# Antibody variants against a MmcQ/YjbR family protein

The target is a MmcQ/YjbR family DNA-binding protein from Alphaproteobacteria.

Target sequence: MIKPEKLRAEALKLPHALERPHFDWASFRVDAQKGKIFATLPPHHEFSNVFLTPDEQRMLCAAEPRIFFPVPNKWGEKGATSIRLAACDLATLRSALVMSWRHAAPVQLHALLPGK

Starting Fv, with heavy (HC) and light (LC) chains each numbered sequentially: VH: EVQLVESGGGLVQPGGSLRLSCAASGFSFEYYDMNWVRQAPGKGLEWVGEIEDYDGDYTTHYAESVKGRFTISRDDSKNSLYLQMNSLKTEDTAVYYCARGEPDPGVDSSRYGETYPWGQGTTVTVSS VL: DIVMTQTPLSLSVTPGQPASISCKSSQSLDWKGRYTFLNWVLQKPGQSPQRLIYEASNRVSGVPDRFSGSGSGTDFTLKISRVEAEDVGVYYCMQDRRGYTFGQGTKLEIK

In silico complex, binder last:
């Protein structure tokens, strides 16, 4: 089980991570030129969204269907994927956040990730 | 209050060009996909195309009827949407509306039942 | 690419009577059984379009419960259980899976 505060803390550990309010959601972005959104936290805190490729989404949803499911809209068709926080563990959360962060960050920043 | 105001319409000959503008206010323009929709006299609504927001890399998509002739662009610093229309045909005669599209992927819009705010339209007449 | 076909194109209804509008898409609007890219919108005279139904059957907040949507895949229906004077206008089905495509519209009038 991942509490919303833990999700927030883990997202903000990633290089150049910045939290922005967006409507009644919290969003986490890469604070860099051409940096993009990599995670969200909806107001009811049942899930967090990350932004993966359709192939990554397919793989994760098949491997861990109790944890991952596509966002139910056109963004889900493009790879936006929900993480069920009650079913998720910390290692799985970190892996998903890093996958999404890599898509949101300019390639120059990828070397800032820990080698592990 | 959300406002979208189109301008730049007018009379133009077949084969000519025209550039439409849409000034947006009352919302965070940069977080929304934006659309052009047209309505020919006495006809229904026809989607012209869209441009995605920053997180969508400003990707554009067009209806087949205008592909290759029309170009959508935006300037988030000016809260403005544009439609460049080239090689105009009489079939392009319509009222052109700008319309706010989907918010960026950071918002779960399915929860709130979104609307499509529209401008008042600007008239383009293509006639010799 | 996705063609939306509405029937009927015009409807004249006595107040209090039901109305039904059909919409067919040239391609399936269902995605993985999780989302249906079908909307119903109303354009009242002199007004901008407003969404009534999203995801085929979900009423937008504030839309009266006399409006109901149904269907899946390529076949969709909007029903009004008891038409009222304020319901006049042009009804469009709209897909939002790949760009946006509107049906031809159904003009609803009161007899």

All structures and outcomes here are computed, and none has been tested in the laboratory.

## Step 1: HC Asp104

Problem: What does phenylalanine in place of HC Asp104 do in CDR-H3?

Solution: The mutation is computed to be favorable and gives the new template, the design on which later steps build. Aspartate forms a salt bridge with target Arg29. Phenylalanine gives that up but nestles against target Ile37, Phe51 and Trp75, while its backbone hydrogen-bonds to His22. Covering this hydrophobic patch probably outweighs the lost charge pair.

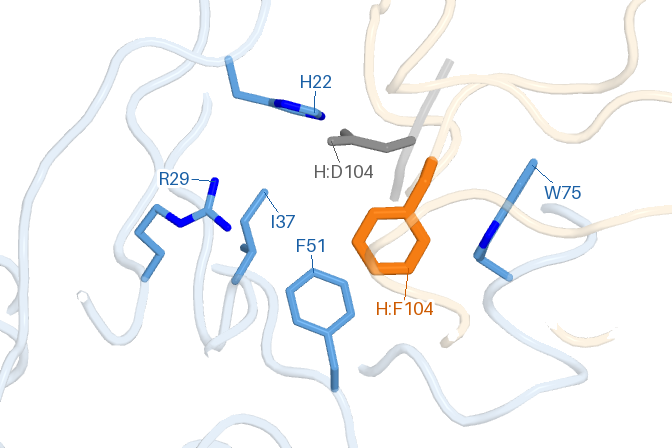
Phenylalanine (orange) in place of HC Asp104 (gray), with target His22, Arg29, Ile37, Phe51 and Trp75 in blue. Throughout, dashed lines are the polar contacts of just the one model drawn; a bond that most other predictions lack is treated as absent in the text.

## Step 2: HC Asp57

Problem: How does glutamine in place of HC Asp57 fare in CDR-H2?

Solution: It is computed to be strongly unfavorable, so the template stands. Aspartate pairs with target Lys36, whereas neutral glutamine finds no lasting partner and the binder shifts. The salt bridge may anchor this loop.

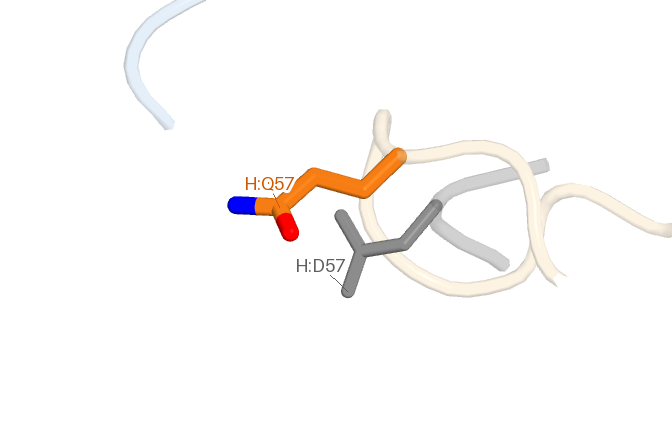
Glutamine in place of HC Asp57, with the old binder overlaid on the new pose.

## Step 3: LC Phe37

Problem: What follows from tyrosine in place of LC Phe37, in CDR-L1?

Solution: This change is computed to be favorable and joins the template. The ring still rests on target Lys74, and simple contact with target Glu77 becomes a hydrogen bond. The added hydroxyl plausibly suits this polar surface.

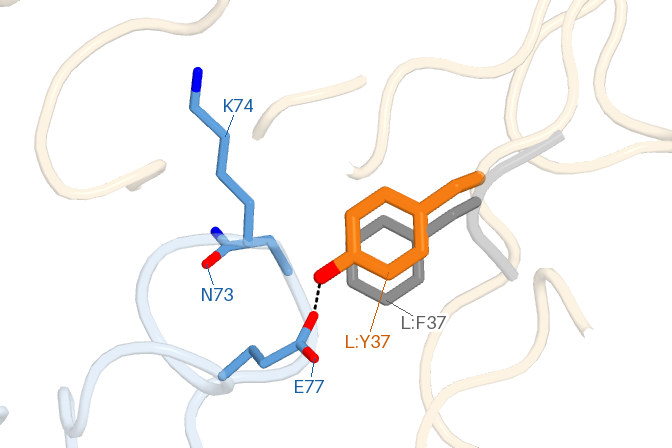
Tyrosine in place of LC Phe37, with target Asn73, Lys74 and Glu77.

## Step 4: HC Val107

Problem: What happens with alanine in place of HC Val107, in CDR-H3?

Solution: The effect is computed to be neutral, and valine stays. Both residues touch target Trp25, and alanine also meets target Phe47, so valine's extra bulk appears dispensable.

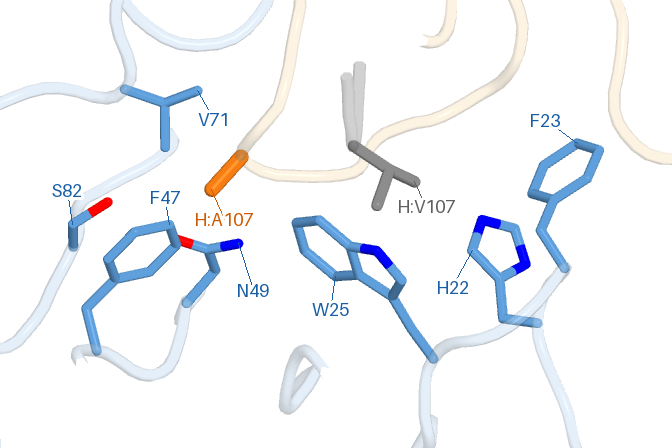
Alanine in place of HC Val107, with target residues including Trp25 and Phe47.

## Step 5: HC Asp55

Problem: How does the design respond to phenylalanine in place of HC Asp55, in CDR-H2?

Solution: The mutation is computed to be unfavorable and is dropped. Aspartate hydrogen-bonds to the backbone of target Ile37. The ring cannot do so and only grazes target Lys36, Ile37 and Trp75, apparently too little compensation.

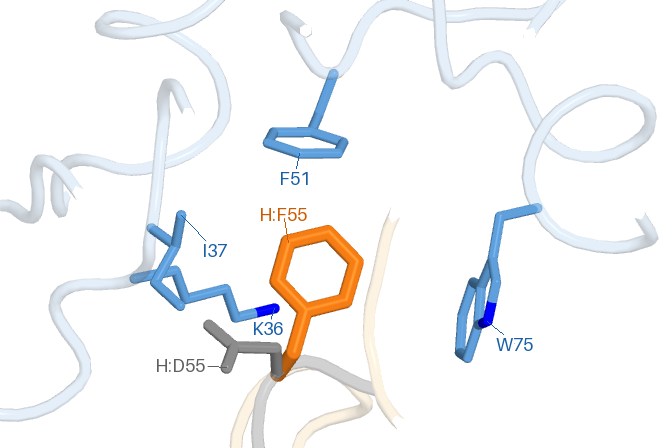
Phenylalanine in place of HC Asp55, with target Lys36, Ile37, Phe51 and Trp75.

## Step 6: LC Tyr37

Problem: What is the effect of aspartate in place of LC Tyr37?

Solution: Aspartate is computed to be unfavorable, and tyrosine remains. Packing against target Lys74 and the hydrogen bond to target Glu77 both disappear. An acid might complement the lysine, but this one is probably too short to reach.

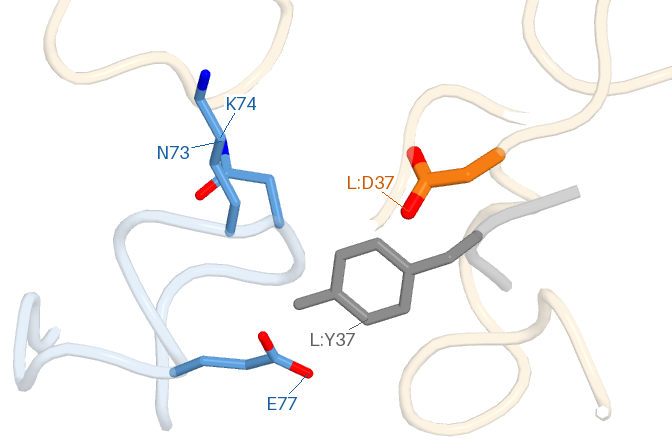
Aspartate in place of LC Tyr37, with target Asn73, Lys74 and Glu77.

## Step 7: HC Asp53

Problem: What comes of threonine in place of HC Asp53, in CDR-H2?

Solution: This variant is computed to be strongly favorable and becomes the template. Local contacts hardly explain why: aspartate has no consistent partner, and threonine only brushes target Trp75. The binder does settle differently, however. HC Tyr31 leaves target Phe23 to lie against Trp25 and hydrogen-bond to His22, while HC Glu50 gains a salt bridge with target Lys74. The benefit likely comes from this rearrangement.

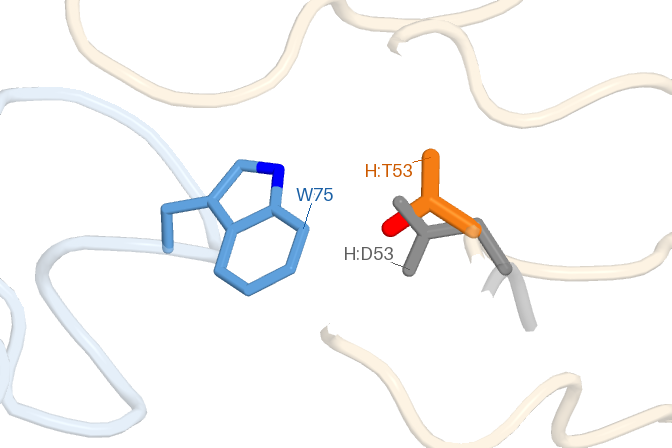
Threonine in place of HC Asp53, with target Trp75.

## Step 8: LC Arg97

Problem: What does proline in place of LC Arg97 do in CDR-L3?

Solution: It is computed to be unfavorable, so arginine is retained. The salt bridge to target Glu77 gives way to glancing contact, and LC Arg34 and LC Tyr37 lose hydrogen bonds to the target backbone. Both the missing charge and proline's rigidity could contribute.

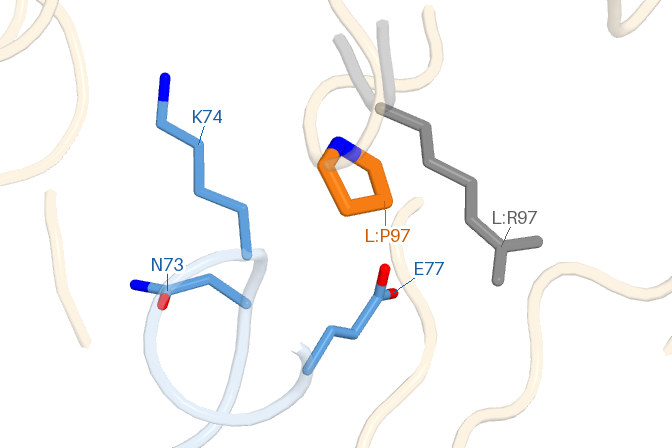
Proline in place of LC Arg97, with target Asn73, Lys74 and Glu77.

## Step 9: HC Asp55

Problem: How does valine in place of HC Asp55 fare?

Solution: Valine is computed to be strongly unfavorable and is set aside. It contacts target Trp75 but forfeits the hydrogen bond to the Ile37 backbone. Neighboring HC Tyr54 also lets go of target Lys34 and Gly35, suggesting that aspartate helps position the loop.

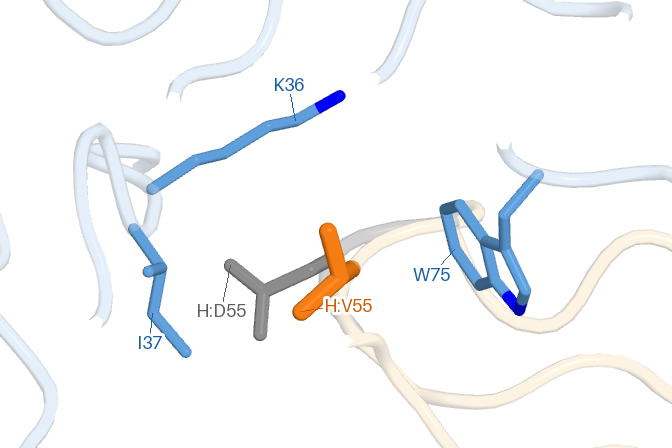
Valine in place of HC Asp55, with target Lys36, Ile37 and Trp75.

## Step 10: HC Asp108

Problem: What happens with isoleucine in place of HC Asp108, in CDR-H3?

Solution: The change is computed to be strongly unfavorable, leaving the template intact. Aspartate leans on target Pro43, close to the like charge of target Asp24. Isoleucine removes that possible repulsion but makes no stable contact. The binder moves and loses the HC Tyr31 and HC Glu50 interactions gained in step 7, which may explain the cost.

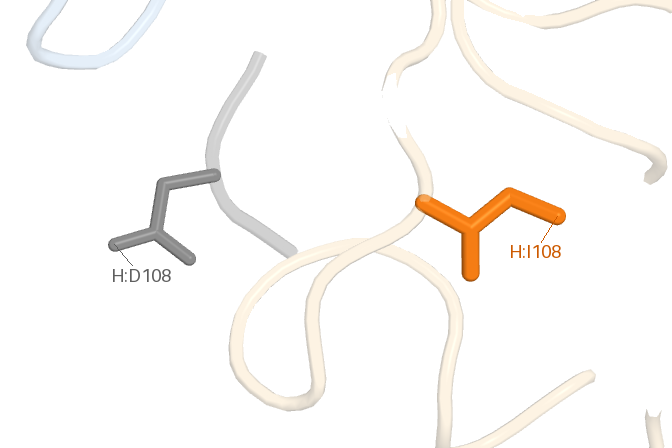
Isoleucine in place of HC Asp108, with the old binder overlaid on the new pose.

## Step 11: HC Tyr31

Problem: What follows from arginine in place of HC Tyr31, in CDR-H1?

Solution: Tyrosine stays, as arginine is computed to be strongly unfavorable. It still touches target His22, but loses the hydrogen bond there and the packing against target Trp25. It also brings positive charge near target Arg29, probably adding repulsion.

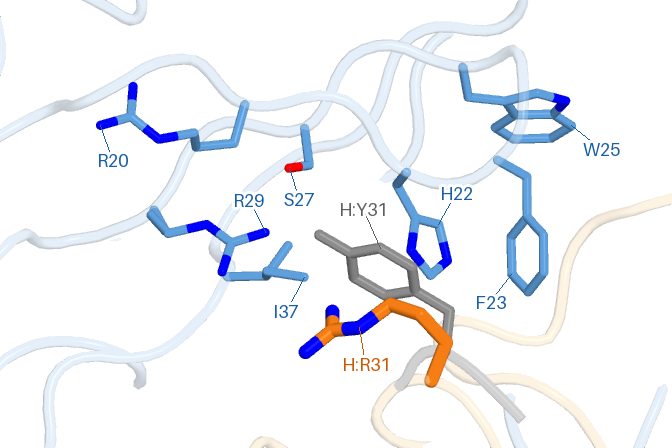
Arginine in place of HC Tyr31, with target residues including His22, Trp25 and Arg29.

## Step 12: LC Tyr35

Problem: What is the effect of leucine in place of LC Tyr35, in CDR-L1?

Solution: The mutation is computed to be neutral and is not carried forward. Leucine covers target Pro72 and Asn73 as tyrosine does, so an aromatic ring seems optional.

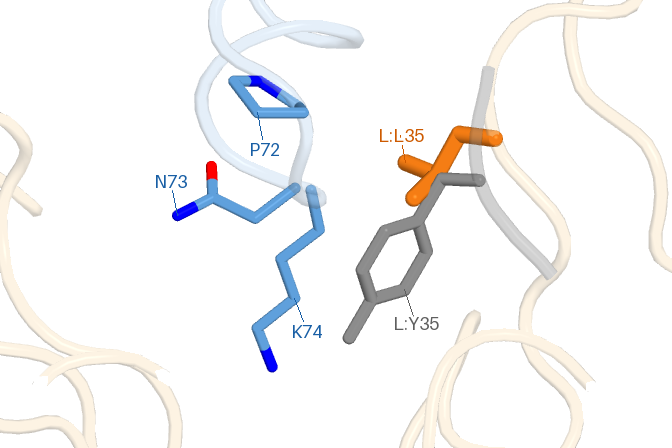
Leucine in place of LC Tyr35, with target Pro72, Asn73 and Lys74.

## Step 13: HC Asp55

Problem: What comes of threonine in place of HC Asp55?

Solution: It is computed to be unfavorable, and the template keeps aspartate. Threonine stays against target Ile37 without bonding to its backbone, and HC Tyr54 moves from target Lys34 and Gly35 to Arg29 and Ile37. Phenylalanine, valine and threonine all lack that hydrogen bond and the negative charge, a likely shared cause.

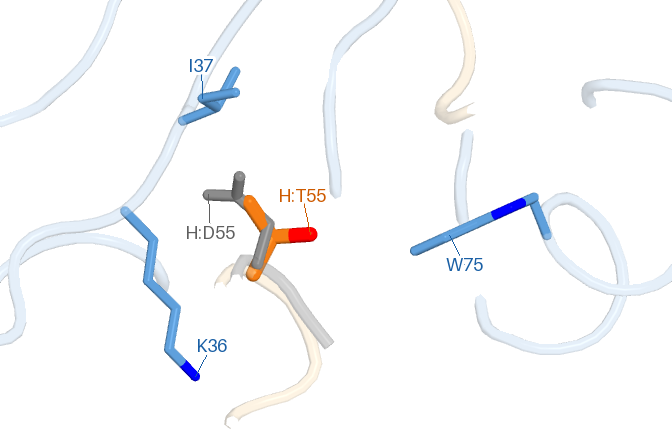
Threonine in place of HC Asp55, with target Lys36, Ile37 and Trp75.

## Step 14: LC Trp31

Problem: How does the design respond to arginine in place of LC Trp31, in CDR-L1?

Solution: The variant is computed to be level with the template, which is retained. Tryptophan lies across target Pro70, Gly76 and Glu77. Arginine leaves Pro70 but hydrogen-bonds to the target backbone at Val71 and Gly76. These gains may offset the losses, which include the salt bridge from HC Asp33 to target Lys74.

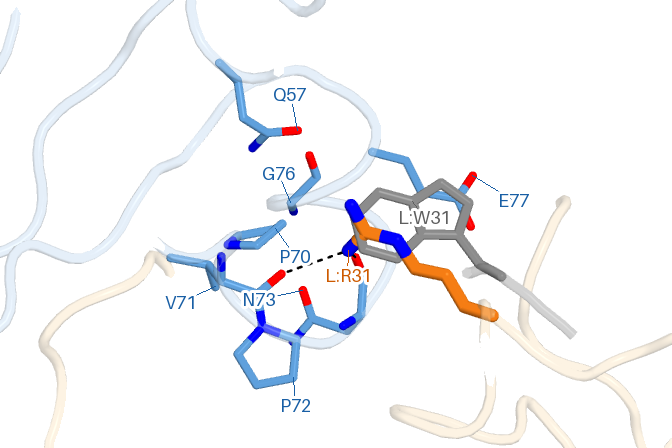
Arginine in place of LC Trp31, with target residues including Pro70, Val71, Gly76 and Glu77.

## Step 15: LC Tyr35

Problem: What does serine in place of LC Tyr35 do?

Solution: Serine is computed to be neutral, so tyrosine remains. Packing against target Pro72 and Asn73 is exchanged for hydrogen bonds to their backbone. HC Glu102 gains a bond to target Asn73, while HC Asp33 loses its salt bridge. The trades appear to balance.

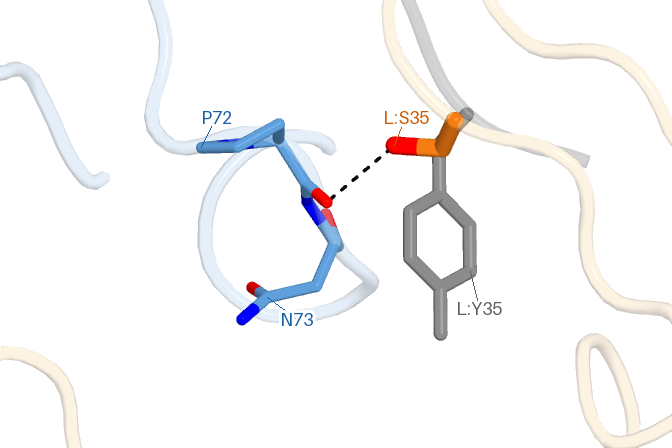
Serine in place of LC Tyr35, with target Pro72 and Asn73.

## Step 16: LC Trp31

Problem: How does phenylalanine in place of LC Trp31 fare?

Solution: This mutation is computed to make little difference and is not adopted. The smaller ring reaches the same target residues, Pro70, Gly76 and Glu77, and seems to be enough.

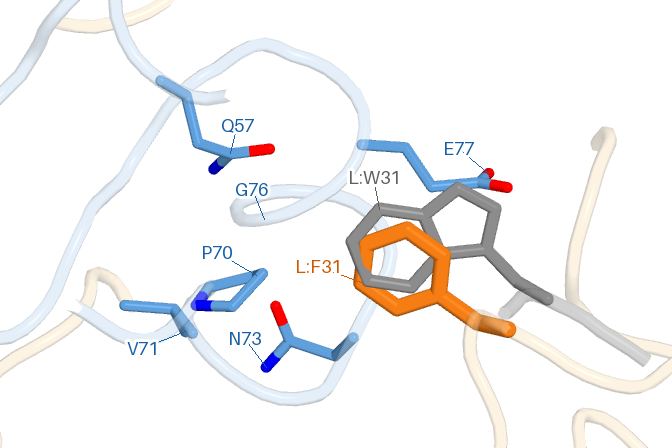
Phenylalanine in place of LC Trp31, with target residues including Pro70, Gly76 and Glu77.

## Step 17: LC Tyr37

Problem: What happens with phenylalanine in place of LC Tyr37?

Solution: Reversing step 3 is computed to be strongly unfavorable, and tyrosine stays. In this template it hydrogen-bonds to target Glu77 and to the backbone of Asn73 and Lys74, whereas phenylalanine merely rests on Lys74. The HC Tyr31 and HC Glu50 contacts from step 7 also vanish, so the hydroxyl may now support the wider arrangement.

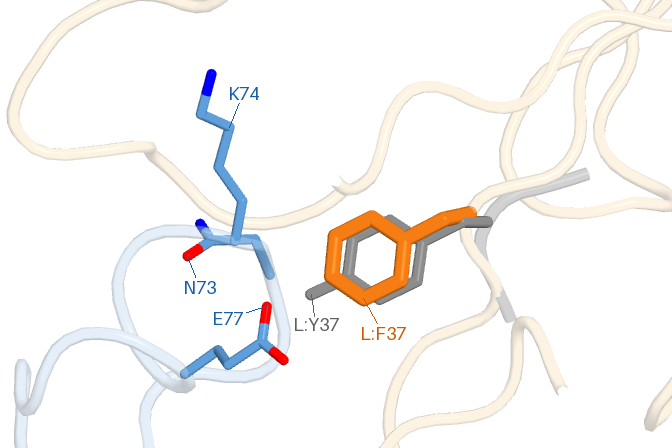
Phenylalanine in place of LC Tyr37, with target Asn73, Lys74 and Glu77.

## The resulting design and what the target favors

The variant with the best predicted binding is the step 7 template, computed to be far more favorable than the start. It carries threonine in place of HC Asp53, phenylalanine in place of HC Asp104 and tyrosine in place of LC Phe37.

Final sequence: VH: EVQLVESGGGLVQPGGSLRLSCAASGFSFEYYDMNWVRQAPGKGLEWVGEIETYDGDYTTHYAESVKGRFTISRDDSKNSLYLQMNSLKTEDTAVYYCARGEPFPGVDSSRYGETYPWGQGTTVTVSS VL: DIVMTQTPLSLSVTPGQPASISCKSSQSLDWKGRYTYLNWVLQKPGQSPQRLIYEASNRVSGVPDRFSGSGSGTDFTLKISRVEAEDVGVYYCMQDRRGYTFGQGTKLEIK

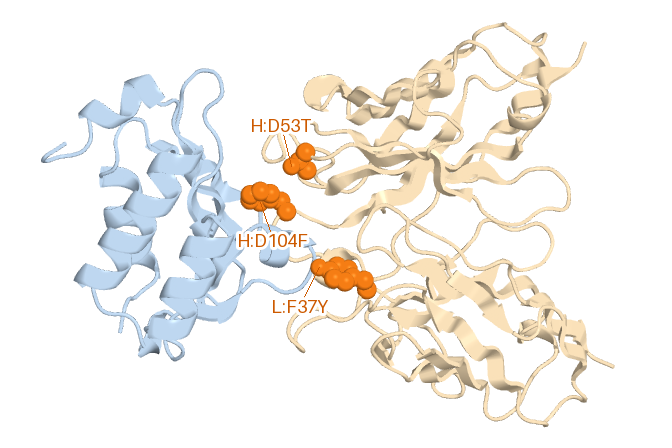
The final complex, with the target pale blue, the binder pale orange and side chains that differ from the start as orange spheres.

The predictions favor an aromatic ring at HC 104 against the target's hydrophobic patch of Ile37, Phe51 and Trp75. They also favor tyrosines that both pack and hydrogen-bond: HC 31 at target His22 and Trp25, and LC 37 at target Asn73, Lys74 and Glu77. Around these, they prefer aspartate at HC 57 for target Lys36, aspartate at HC 55 for the target Ile37 backbone, and arginine at LC 97 for target Glu77. Threonine is preferred over aspartate at HC 53, probably for how it seats the binder.

HC 107, LC 31 and LC 35 tolerate the alternatives tried, each of which keeps some contact with the target. The predictions argue against removing the LC 37 hydroxyl, placing positive charge at HC 31 near target Arg29, or assuming that any acid can become hydrophobic: that exchange helps at HC 104, where the ring finds a nonpolar surface, but hurts at HC 55 and HC 108.